Biochemist: The target is a YheE family protein from Bacillales, with this sequence: MLTHFQWKNLYSDKGLPGWNVSFYYQKQLYRAIYHPNGTIEWTGNKPLYEEEESLKGSIHELMLYHVYDDK

The starting nanobody, numbered sequentially along its chain, is: EVQLLESGGGEVQPGGSLRLSCAASGFTFSDARMSWYRQAPGKQREWVSTISKRGRAFYAESVKGRFTISRDNAKNTLYLQMSSLRAEDTAVYYCARPRPDSPFYVLSDSYRVWGQGTLVTVKP

Here is the predicted structure of the unmutated complex.
Amino acid sequence: MLTHFQWKNLYSDKGLPGWNVSFYYQKQLYRAIYHPNGTIEWTGNKPLYEEEESLKGSIHELMLYHVYDDK
Amino acid sequence: EVQLLESGGGEVQPGGSLRLSCAASGFTFSDARMSWYRQAPGKQREWVSTISKRGRAFYAESVKGRFTISRDNAKNTLYLQMSSLRAEDTAVYYCARPRPDSPFYVLSDSYRVWGQGTLVTVKP
Repeated sequence: MLTHFQWKNLYSDKGLPGWNVSFYYQKQLYRAIYHPNGTIEWTGNKPLYEEEESLKGSIHELMLYHVYDDK
Repeated sequence: EVQLLESGGGEVQPGGSLRLSCAASGFTFSDARMSWYRQAPGKQREWVSTISKRGRAFYAESVKGRFTISRDNAKNTLYLQMSSLRAEDTAVYYCARPRPDSPFYVLSDSYRVWGQGTLVTVKP
């Protein structure tokens, strides 16, 4: 279960795309840069290999909901 | 009631192609982001691709350049065009969407609506 999803503009100039994202998964904090092209770059702990793609899928769903699609 | 029904699975030789379909009902399809997942025997379900309501697509690294997600909002249908298939692509493929009551700061398999799956077998 992914919890406490947060996002913040990567640059102080909010016209520049890119976001710092953070969340908890299995009691561990994960942080990443969400790039405008959809690339996700881990900046803290890396997920286990078998979990990484599923976590990326969840991040995409949440960014679409909060940032891109539902406004 | 939200319903998702996958079809188009089957057996294929390595390097072959298949197109999966997901017929959707019980919601406004054009307002929903949609995803494909897959589960190989003995493995956890893994994310394959997501498409936004406006058609922007995202892919797992293992399928980039080989798989294309698309949607036909007039037919309430999600597609996955698979090409250059490999043995590791053998899995049950599921379409999914977020539950309408999802809190969207919390996400898990229980906050998604799932189809029953369609089996893709790539022969060795």

Structural biologist: The structures, and every verdict on whether binding rises, falls or holds steady, are computed rather than measured.

Biochemist: Does changing the binder's threonine 50 to histidine and leucine 107 to valine compromise binding relative to the start?

Structural biologist: Yes, the predicted loss is large, so the start remains our baseline. Thr50 in CDR2 only grazes target Glu61 and Leu64. Leu107 in CDR3 pairs its backbone with target Leu2 and rests against the helical residues Ser58, Glu61 and Leu62. Histidine might crowd the helix, or valine fall short of it, but this candidate has no reliable modelled complex to inspect.

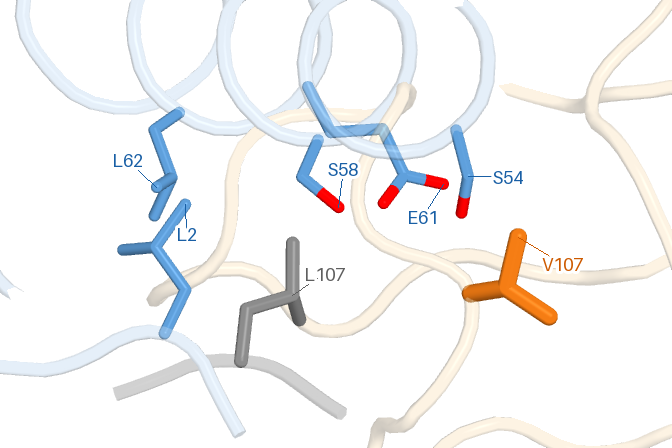
Leucine 107 to valine, overlaid on the earlier pose, with the old side chain gray, the new one orange and target residues including Leu2, Ser58, Glu61 and Leu62 blue. These views use one predicted model apiece and draw its polar contacts as dashes; the description keeps to bonds found in a majority of the models.

Biochemist: If we change phenylalanine 104 to arginine, should we expect the binder to improve?

Structural biologist: Yes, improvement is expected, and this becomes the baseline. This CDR3 position keeps its contact with target Tyr65 and its backbone hydrogen bond to His66, but leaves Leu62. Binder Arg33 also loses touch with target Glu61. Those losses don't explain a gain, though a positive charge may suit this acidic target.

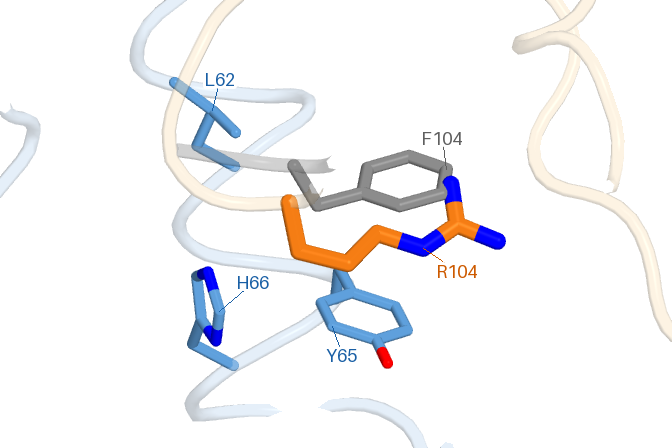
Phenylalanine 104 to arginine, beside target Leu62, Tyr65 and His66.

Biochemist: Is serine 35 to asparagine an upgrade over that baseline?

Structural biologist: No, it's a predicted sideways move, so serine stays. Ser35 in CDR1 only brushes target Glu61 in this baseline. The longer asparagine lies against it and forms a hydrogen bond, which perhaps just repays the cost of displacing water.

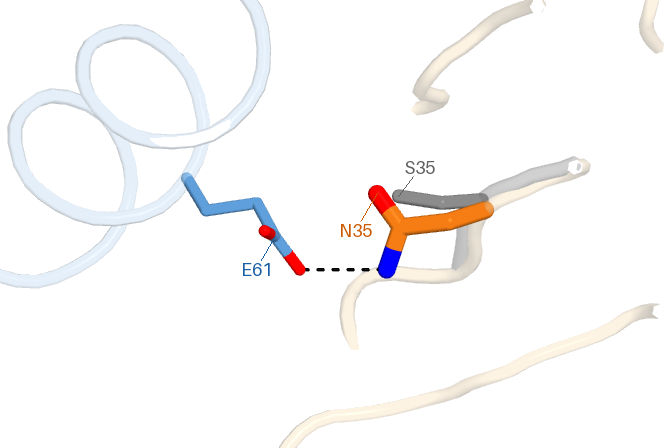
Serine 35 to asparagine, beside target Glu61.

Biochemist: Does combining aspartate 31 to glycine, lysine 53 to asparagine and proline 98 to lysine compromise binding?

Structural biologist: No, it's a predicted improvement, and all three carry forward. Position 31 in CDR1 makes no lasting contact either way. In CDR2, Asn53 stays against target Asp69 but loses lysine's hydrogen bond to the Asp70 backbone. In CDR3, Lys98 newly skims target Glu61 and Leu62, while binder Arg104 settles against target His66, near the like-charged Lys71. The added net positive charge may help, but no single substitution can take the credit.

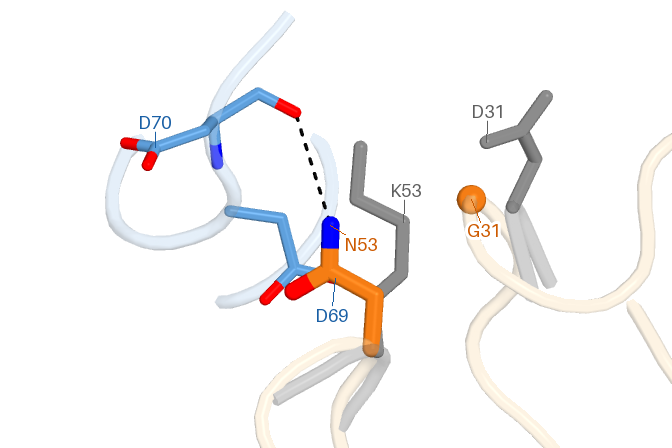
Lysine 53 to asparagine and aspartate 31 to glycine, with target Asp69 and Asp70.

Biochemist: Should we expect improvement from lysine 98 to glutamate, tyrosine 105 to isoleucine and valine 106 to threonine?

Structural biologist: No, expect a steep decline. The candidate can't be placed with confidence, so any reason is inferred from the baseline. There, Tyr105 in CDR3 pairs its backbone with target His4 and Phe5 and leans on Trp7 and His66, while binder Val106 covers target Met1 and Thr3. Isoleucine removes a broad aromatic surface, and Glu98 could repel target Glu61.

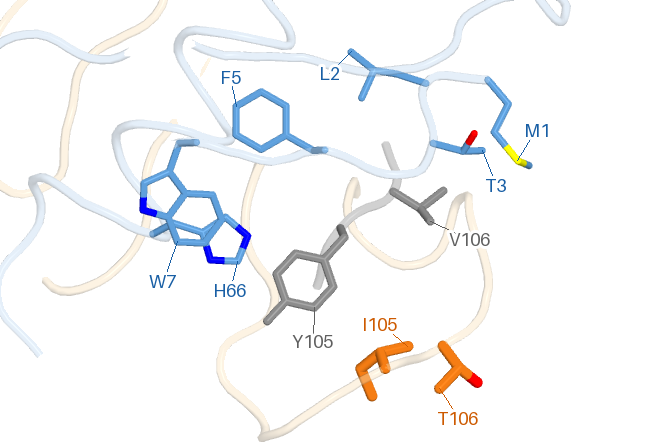
Tyrosine 105 to isoleucine and valine 106 to threonine, overlaid on the earlier pose near target Met1, Thr3, Trp7 and His66.

Biochemist: Is returning arginine 104 to phenylalanine an upgrade in this background?

Structural biologist: No, it's a large computed downgrade. Phenylalanine still touches target Tyr65 and His66, but both the backbone and side-chain hydrogen bonding to His66 disappear, as does the bond from binder framework Tyr37 to target Glu61. Arginine's polar interactions seem to outweigh any repulsion from target Lys71.

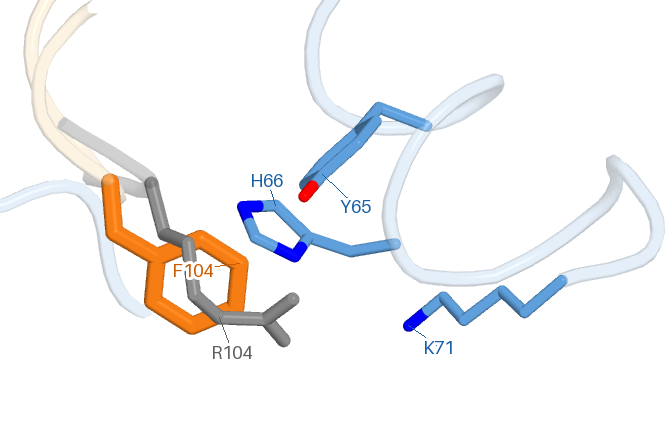
Arginine 104 to phenylalanine, beside target Tyr65, His66 and Lys71.

Biochemist: Does arginine 112 to histidine compromise binding?

Structural biologist: Yes, severely, according to the prediction. Arg112 in CDR3 hydrogen-bonds to target Ser58 and forms a salt bridge with Glu61. Histidine, shorter and mostly neutral, manages only a hydrogen bond to that glutamate. Binder Ser35 gains one too, but Ser52, Asn53 and Tyr111 lose target contacts. Both reach and charge probably matter here.

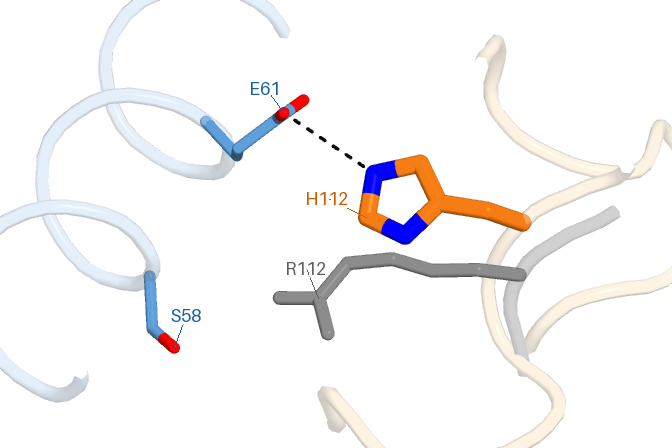
Arginine 112 to histidine, beside target Ser58 and Glu61.

Biochemist: If we change phenylalanine 58 to valine, should the binder improve?

Structural biologist: No, expect a sharp drop. This CDR2 ring lies across target Gly38, His60 and Leu64, spanning a loop and the helix. With valine, no dependable binding arrangement emerges, plausibly because a small branched side chain can't cover that surface.

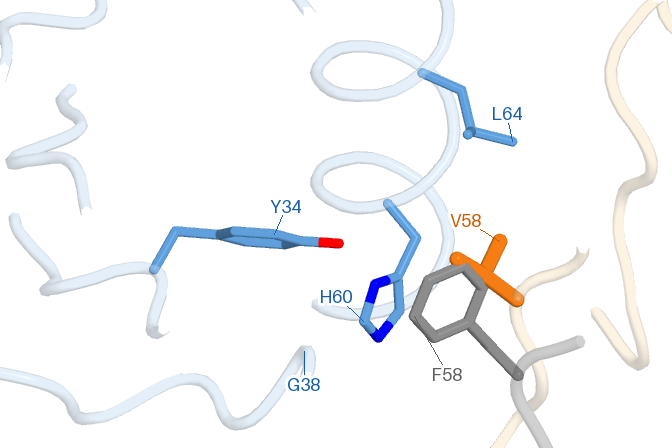
Phenylalanine 58 to valine, with target Tyr34, Gly38, His60 and Leu64.

Biochemist: Is valine 106 to leucine an upgrade?

Structural biologist: No, it's modelled as a major downgrade. Leucine keeps valine's contact with target Thr3 but not Met1. Binder Tyr111 also leaves that methionine, and binder Arg33 and Asn53 no longer rest against target Asp69. Leucine's shape may shift how the loop sits, but the contacts don't clearly explain so large a loss.

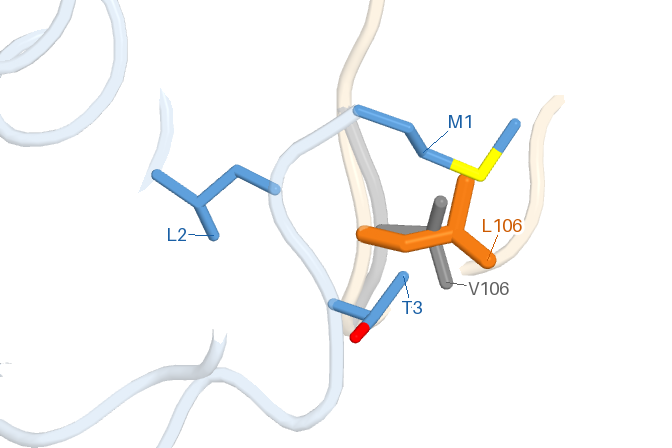
Valine 106 to leucine, beside target Met1, Leu2 and Thr3.

Biochemist: Does tyrosine 111 to alanine compromise binding?

Structural biologist: Yes, predicted binding is far worse. Tyr111 in CDR3 sits against target Met1, whereas alanine makes no sustained contact. Binder Ser35 gains a hydrogen bond to target Glu61, and binder Arg33 loses its close fit with target Asp69. The ring may support the loop as well as touch the target.

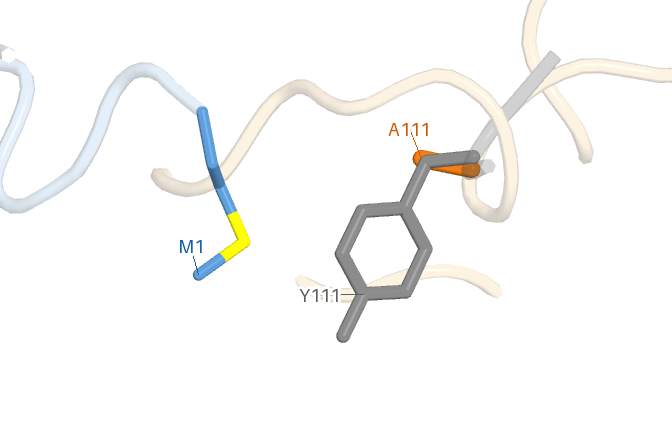
Tyrosine 111 to alanine, beside target Met1.

Biochemist: With arginine 33 to asparagine and valine 106 to arginine, should we expect improvement?

Structural biologist: Yes, a gain is expected, and both join the baseline. Arg33 in CDR1 touches target Leu64 and Tyr65 and forms a salt bridge with Asp69. Asparagine keeps the Leu64 contact and hydrogen-bonds to Asp69 instead. Binder Arg106 holds target Thr3 but gives up Met1, so that particular contact appears dispensable. Elsewhere in the binder, Lys98 now meets target Tyr65, Asn53 eases off target Asp69, and Arg104 is no longer close to target Lys71. Less repulsion could contribute, but the two substitutions' effects can't be separated.

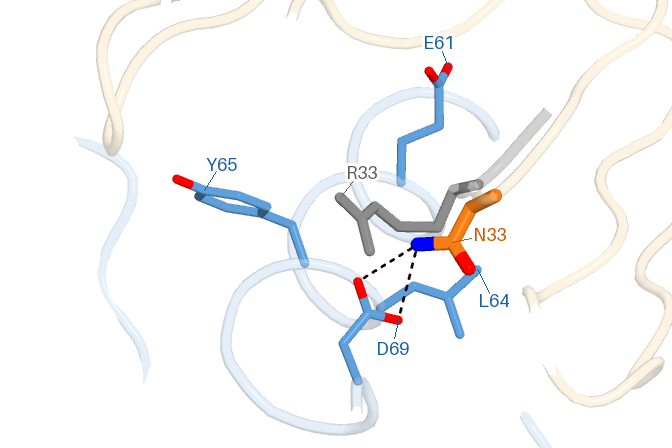
Arginine 33 to asparagine, beside target Glu61, Leu64, Tyr65 and Asp69.

Biochemist: Is arginine 104 to tryptophan, together with leucine 107 to tyrosine, an upgrade?

Structural biologist: No, it's a predicted downgrade. Both positions keep their contacts, Trp104 adds target Trp7, and binder Tyr107 and Ser35 gain hydrogen bonds to target Glu61. However, binder Tyr105 comes away from target Trp7 and His66. The bulkier rings may win their contacts at a neighbour's expense.

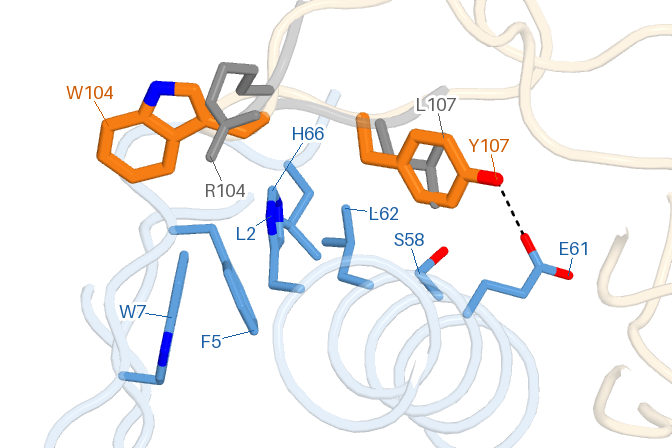
Leucine 107 to tyrosine and arginine 104 to tryptophan, with target Leu2, Trp7, Glu61 and His66.

Biochemist: Does phenylalanine 58 to leucine compromise binding?

Structural biologist: Yes, it's computed to bind less well. Leucine retains target His60 but misses Gly38 and Leu64. The binder's own Glu61 loses its backbone hydrogen bond to target Glu53, and binder Lys98 leaves target Tyr65. As with valine, being hydrophobic seems insufficient without the ring's breadth.

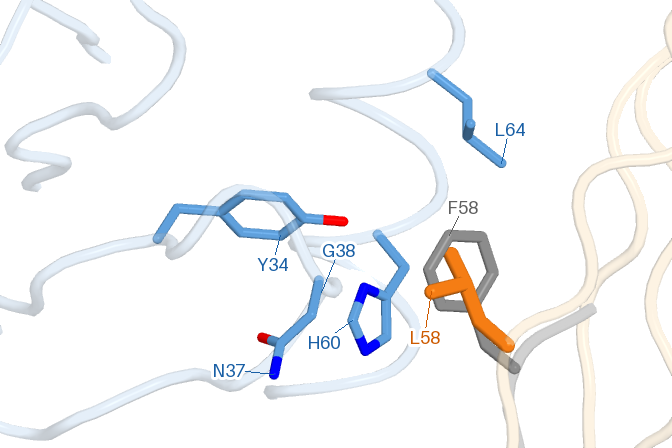
Phenylalanine 58 to leucine, near target Gly38, His60 and Leu64.

Biochemist: If we introduce arginine 56 to glycine and tyrosine 111 to tryptophan, should binding improve?

Structural biologist: No, expect a decline. Glycine removes the hydrogen bond from CDR2 to the backbone of target Pro36, and tryptophan, although aromatic, fails to keep tyrosine's contact with target Met1. Either loss could be responsible.

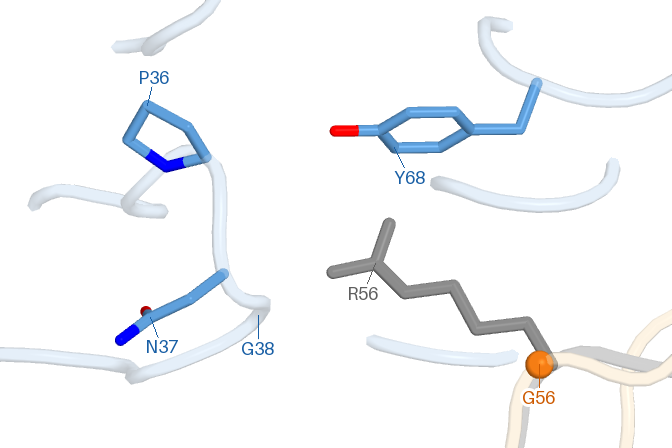
Arginine 56 to glycine, near target Pro36, Asn37, Gly38 and Tyr68.

Biochemist: Is reverting lysine 98 to proline an upgrade?

Structural biologist: No, it's a sideways move in the prediction, and lysine stays. Proline trades contact with target Tyr65 for Glu61, while binder Arg104 sits less closely against target His66. A positive charge at position 98 therefore looks optional in this background.

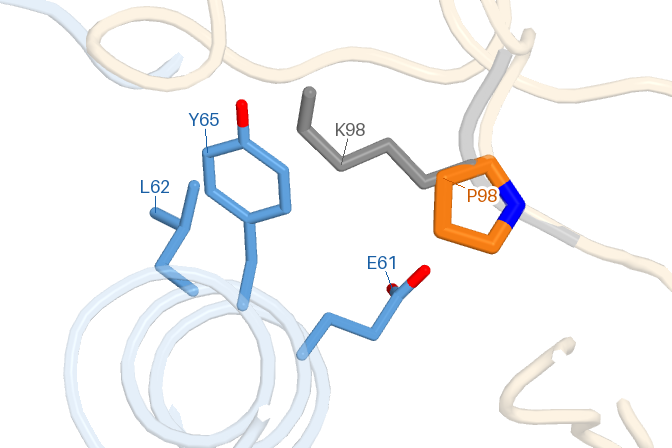
Lysine 98 to proline, beside target Glu61, Leu62 and Tyr65.

Biochemist: Do asparagine 33 to methionine and tyrosine 105 to phenylalanine compromise binding?

Structural biologist: Yes, the predicted penalty is heavy, and the candidate's position on the target is uncertain. Methionine can't donate asparagine's hydrogen bond to target Asp69, and phenylalanine removes the hydroxyl from the ring beside target Trp7 and His66. Which matters more is unresolved.

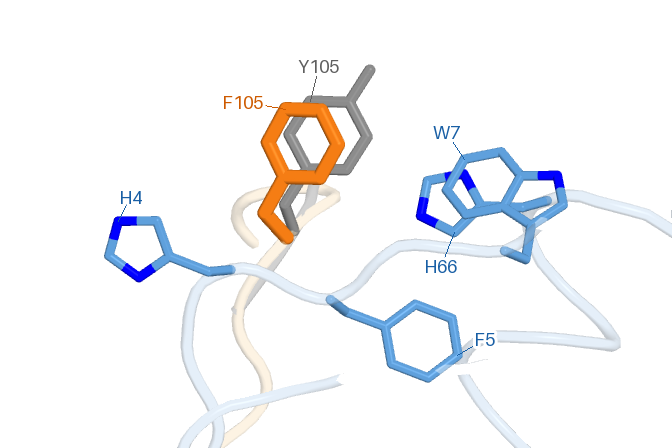
Tyrosine 105 to phenylalanine, with target His4, Phe5, Trp7 and His66.

Biochemist: Should we expect a gain from arginine 54 to histidine, tyrosine 105 to phenylalanine and arginine 112 to tyrosine?

Structural biologist: No, expect a large decline. Phe105 preserves tyrosine's contacts, but His54 in CDR2 loses a salt bridge to target Asp70. Binder Tyr112 merely lies against target Glu61, without the salt bridge or the bond to Ser58. Binder Tyr37, Lys98 and Tyr111 also lose contacts. The missing charge pairs are the likeliest cause, although this doesn't clear phenylalanine.

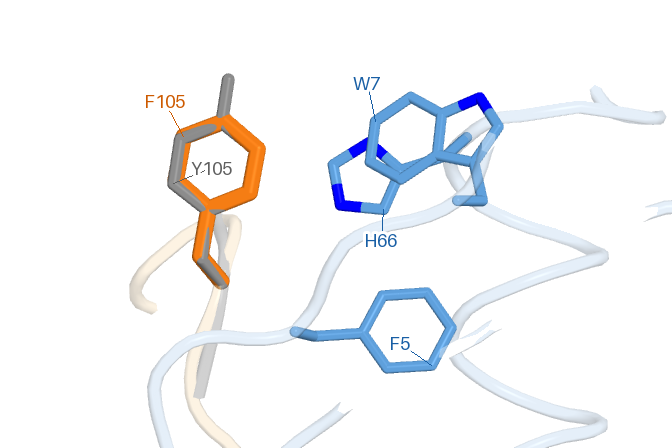
Tyrosine 105 to phenylalanine, beside target Phe5, Trp7 and His66.

Biochemist: Is the combination of serine 35 to isoleucine, asparagine 53 to histidine and arginine 112 to threonine an upgrade?

Structural biologist: No, it's a severe predicted downgrade, with no trustworthy complex. In the baseline, Ser35 only grazes target Glu61, and Asn53 is similarly marginal at target Asp69 and Asp70. I suspect the loss of Arg112's hold on the target helix, though the two larger side chains could also crowd the interface.

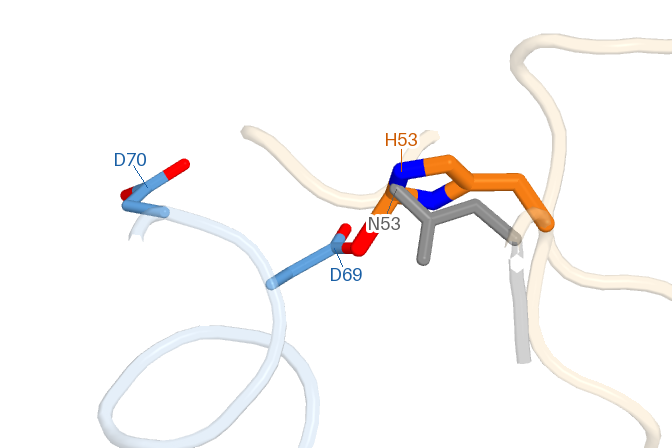
Asparagine 53 to histidine, with target Asp69 and Asp70.

Biochemist: Do serine 52 to lysine, leucine 107 to valine and arginine 112 to phenylalanine compromise binding?

Structural biologist: Yes, computed binding falls sharply, and no convincing placement emerges. Lysine may be too long where Ser52 in CDR2 meets target Leu64. Valine shortens the side chain facing target Ser58, Glu61 and Leu62, and phenylalanine can't form a salt bridge with that glutamate. Any of these could contribute.

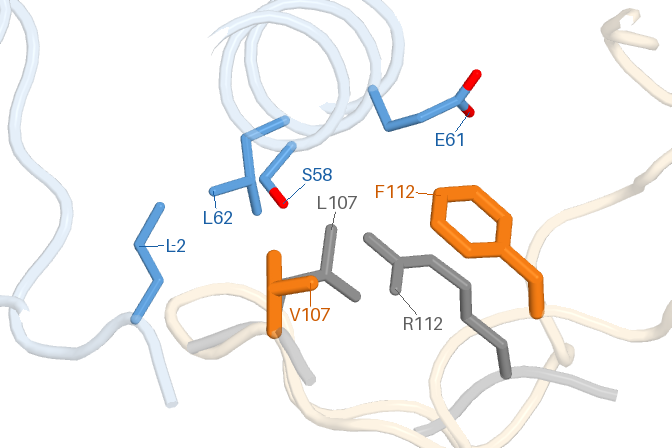
Leucine 107 to valine and arginine 112 to phenylalanine, overlaid on the earlier pose near target Leu2, Ser58, Glu61 and Leu62.

Biochemist: Which candidate is best overall?

Structural biologist: The one carrying aspartate 31 to glycine, arginine 33 to asparagine, lysine 53 to asparagine, proline 98 to lysine, phenylalanine 104 to arginine and valine 106 to arginine. It is predicted to bind far better than the start, with a confidently modelled interface.

Its sequence is: EVQLLESGGGEVQPGGSLRLSCAASGFTFSGANMSWYRQAPGKQREWVSTISNRGRAFYAESVKGRFTISRDNAKNTLYLQMSSLRAEDTAVYYCARKRPDSPRYRLSDSYRVWGQGTLVTVKP

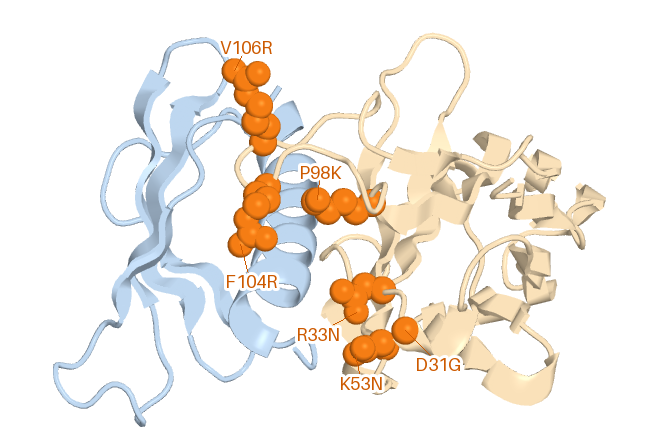
The whole final complex, with the target pale blue, the binder pale orange and side chains that differ from the start as orange spheres.

Biochemist: So what does this target want from a binder?

Structural biologist: The predictions favor a CDR3 that pairs its backbone with the target's N-terminal segment while gripping the helix. That means an aromatic Tyr105 against target Trp7 and His66, a hydrophobic Leu107 against target Leu62, and Tyr111 on target Met1. Single substitutions make a clear case for a long, positive Arg112 at target Glu61, for arginine over phenylalanine at 104, and, in CDR2, for the broad Phe58 ring over target Gly38, His60 and Leu64.

Around that core, the favored binder rests framework Trp47 on the helix and supplies polar partners: Tyr37 for target Glu61, Asn33 for target Asp69, Arg54 for target Asp70 and Arg56 for the target's Pro36 backbone, though none is tested alone. Binder positions 35 and 98 show some latitude.

The predictions argue against shrinking binder residues 58 or 111, removing the charge at 112, or placing leucine at 106. They also disfavor bulky rings at 104 and 107 together, where new contacts come with the loss of Tyr105's fit against the target.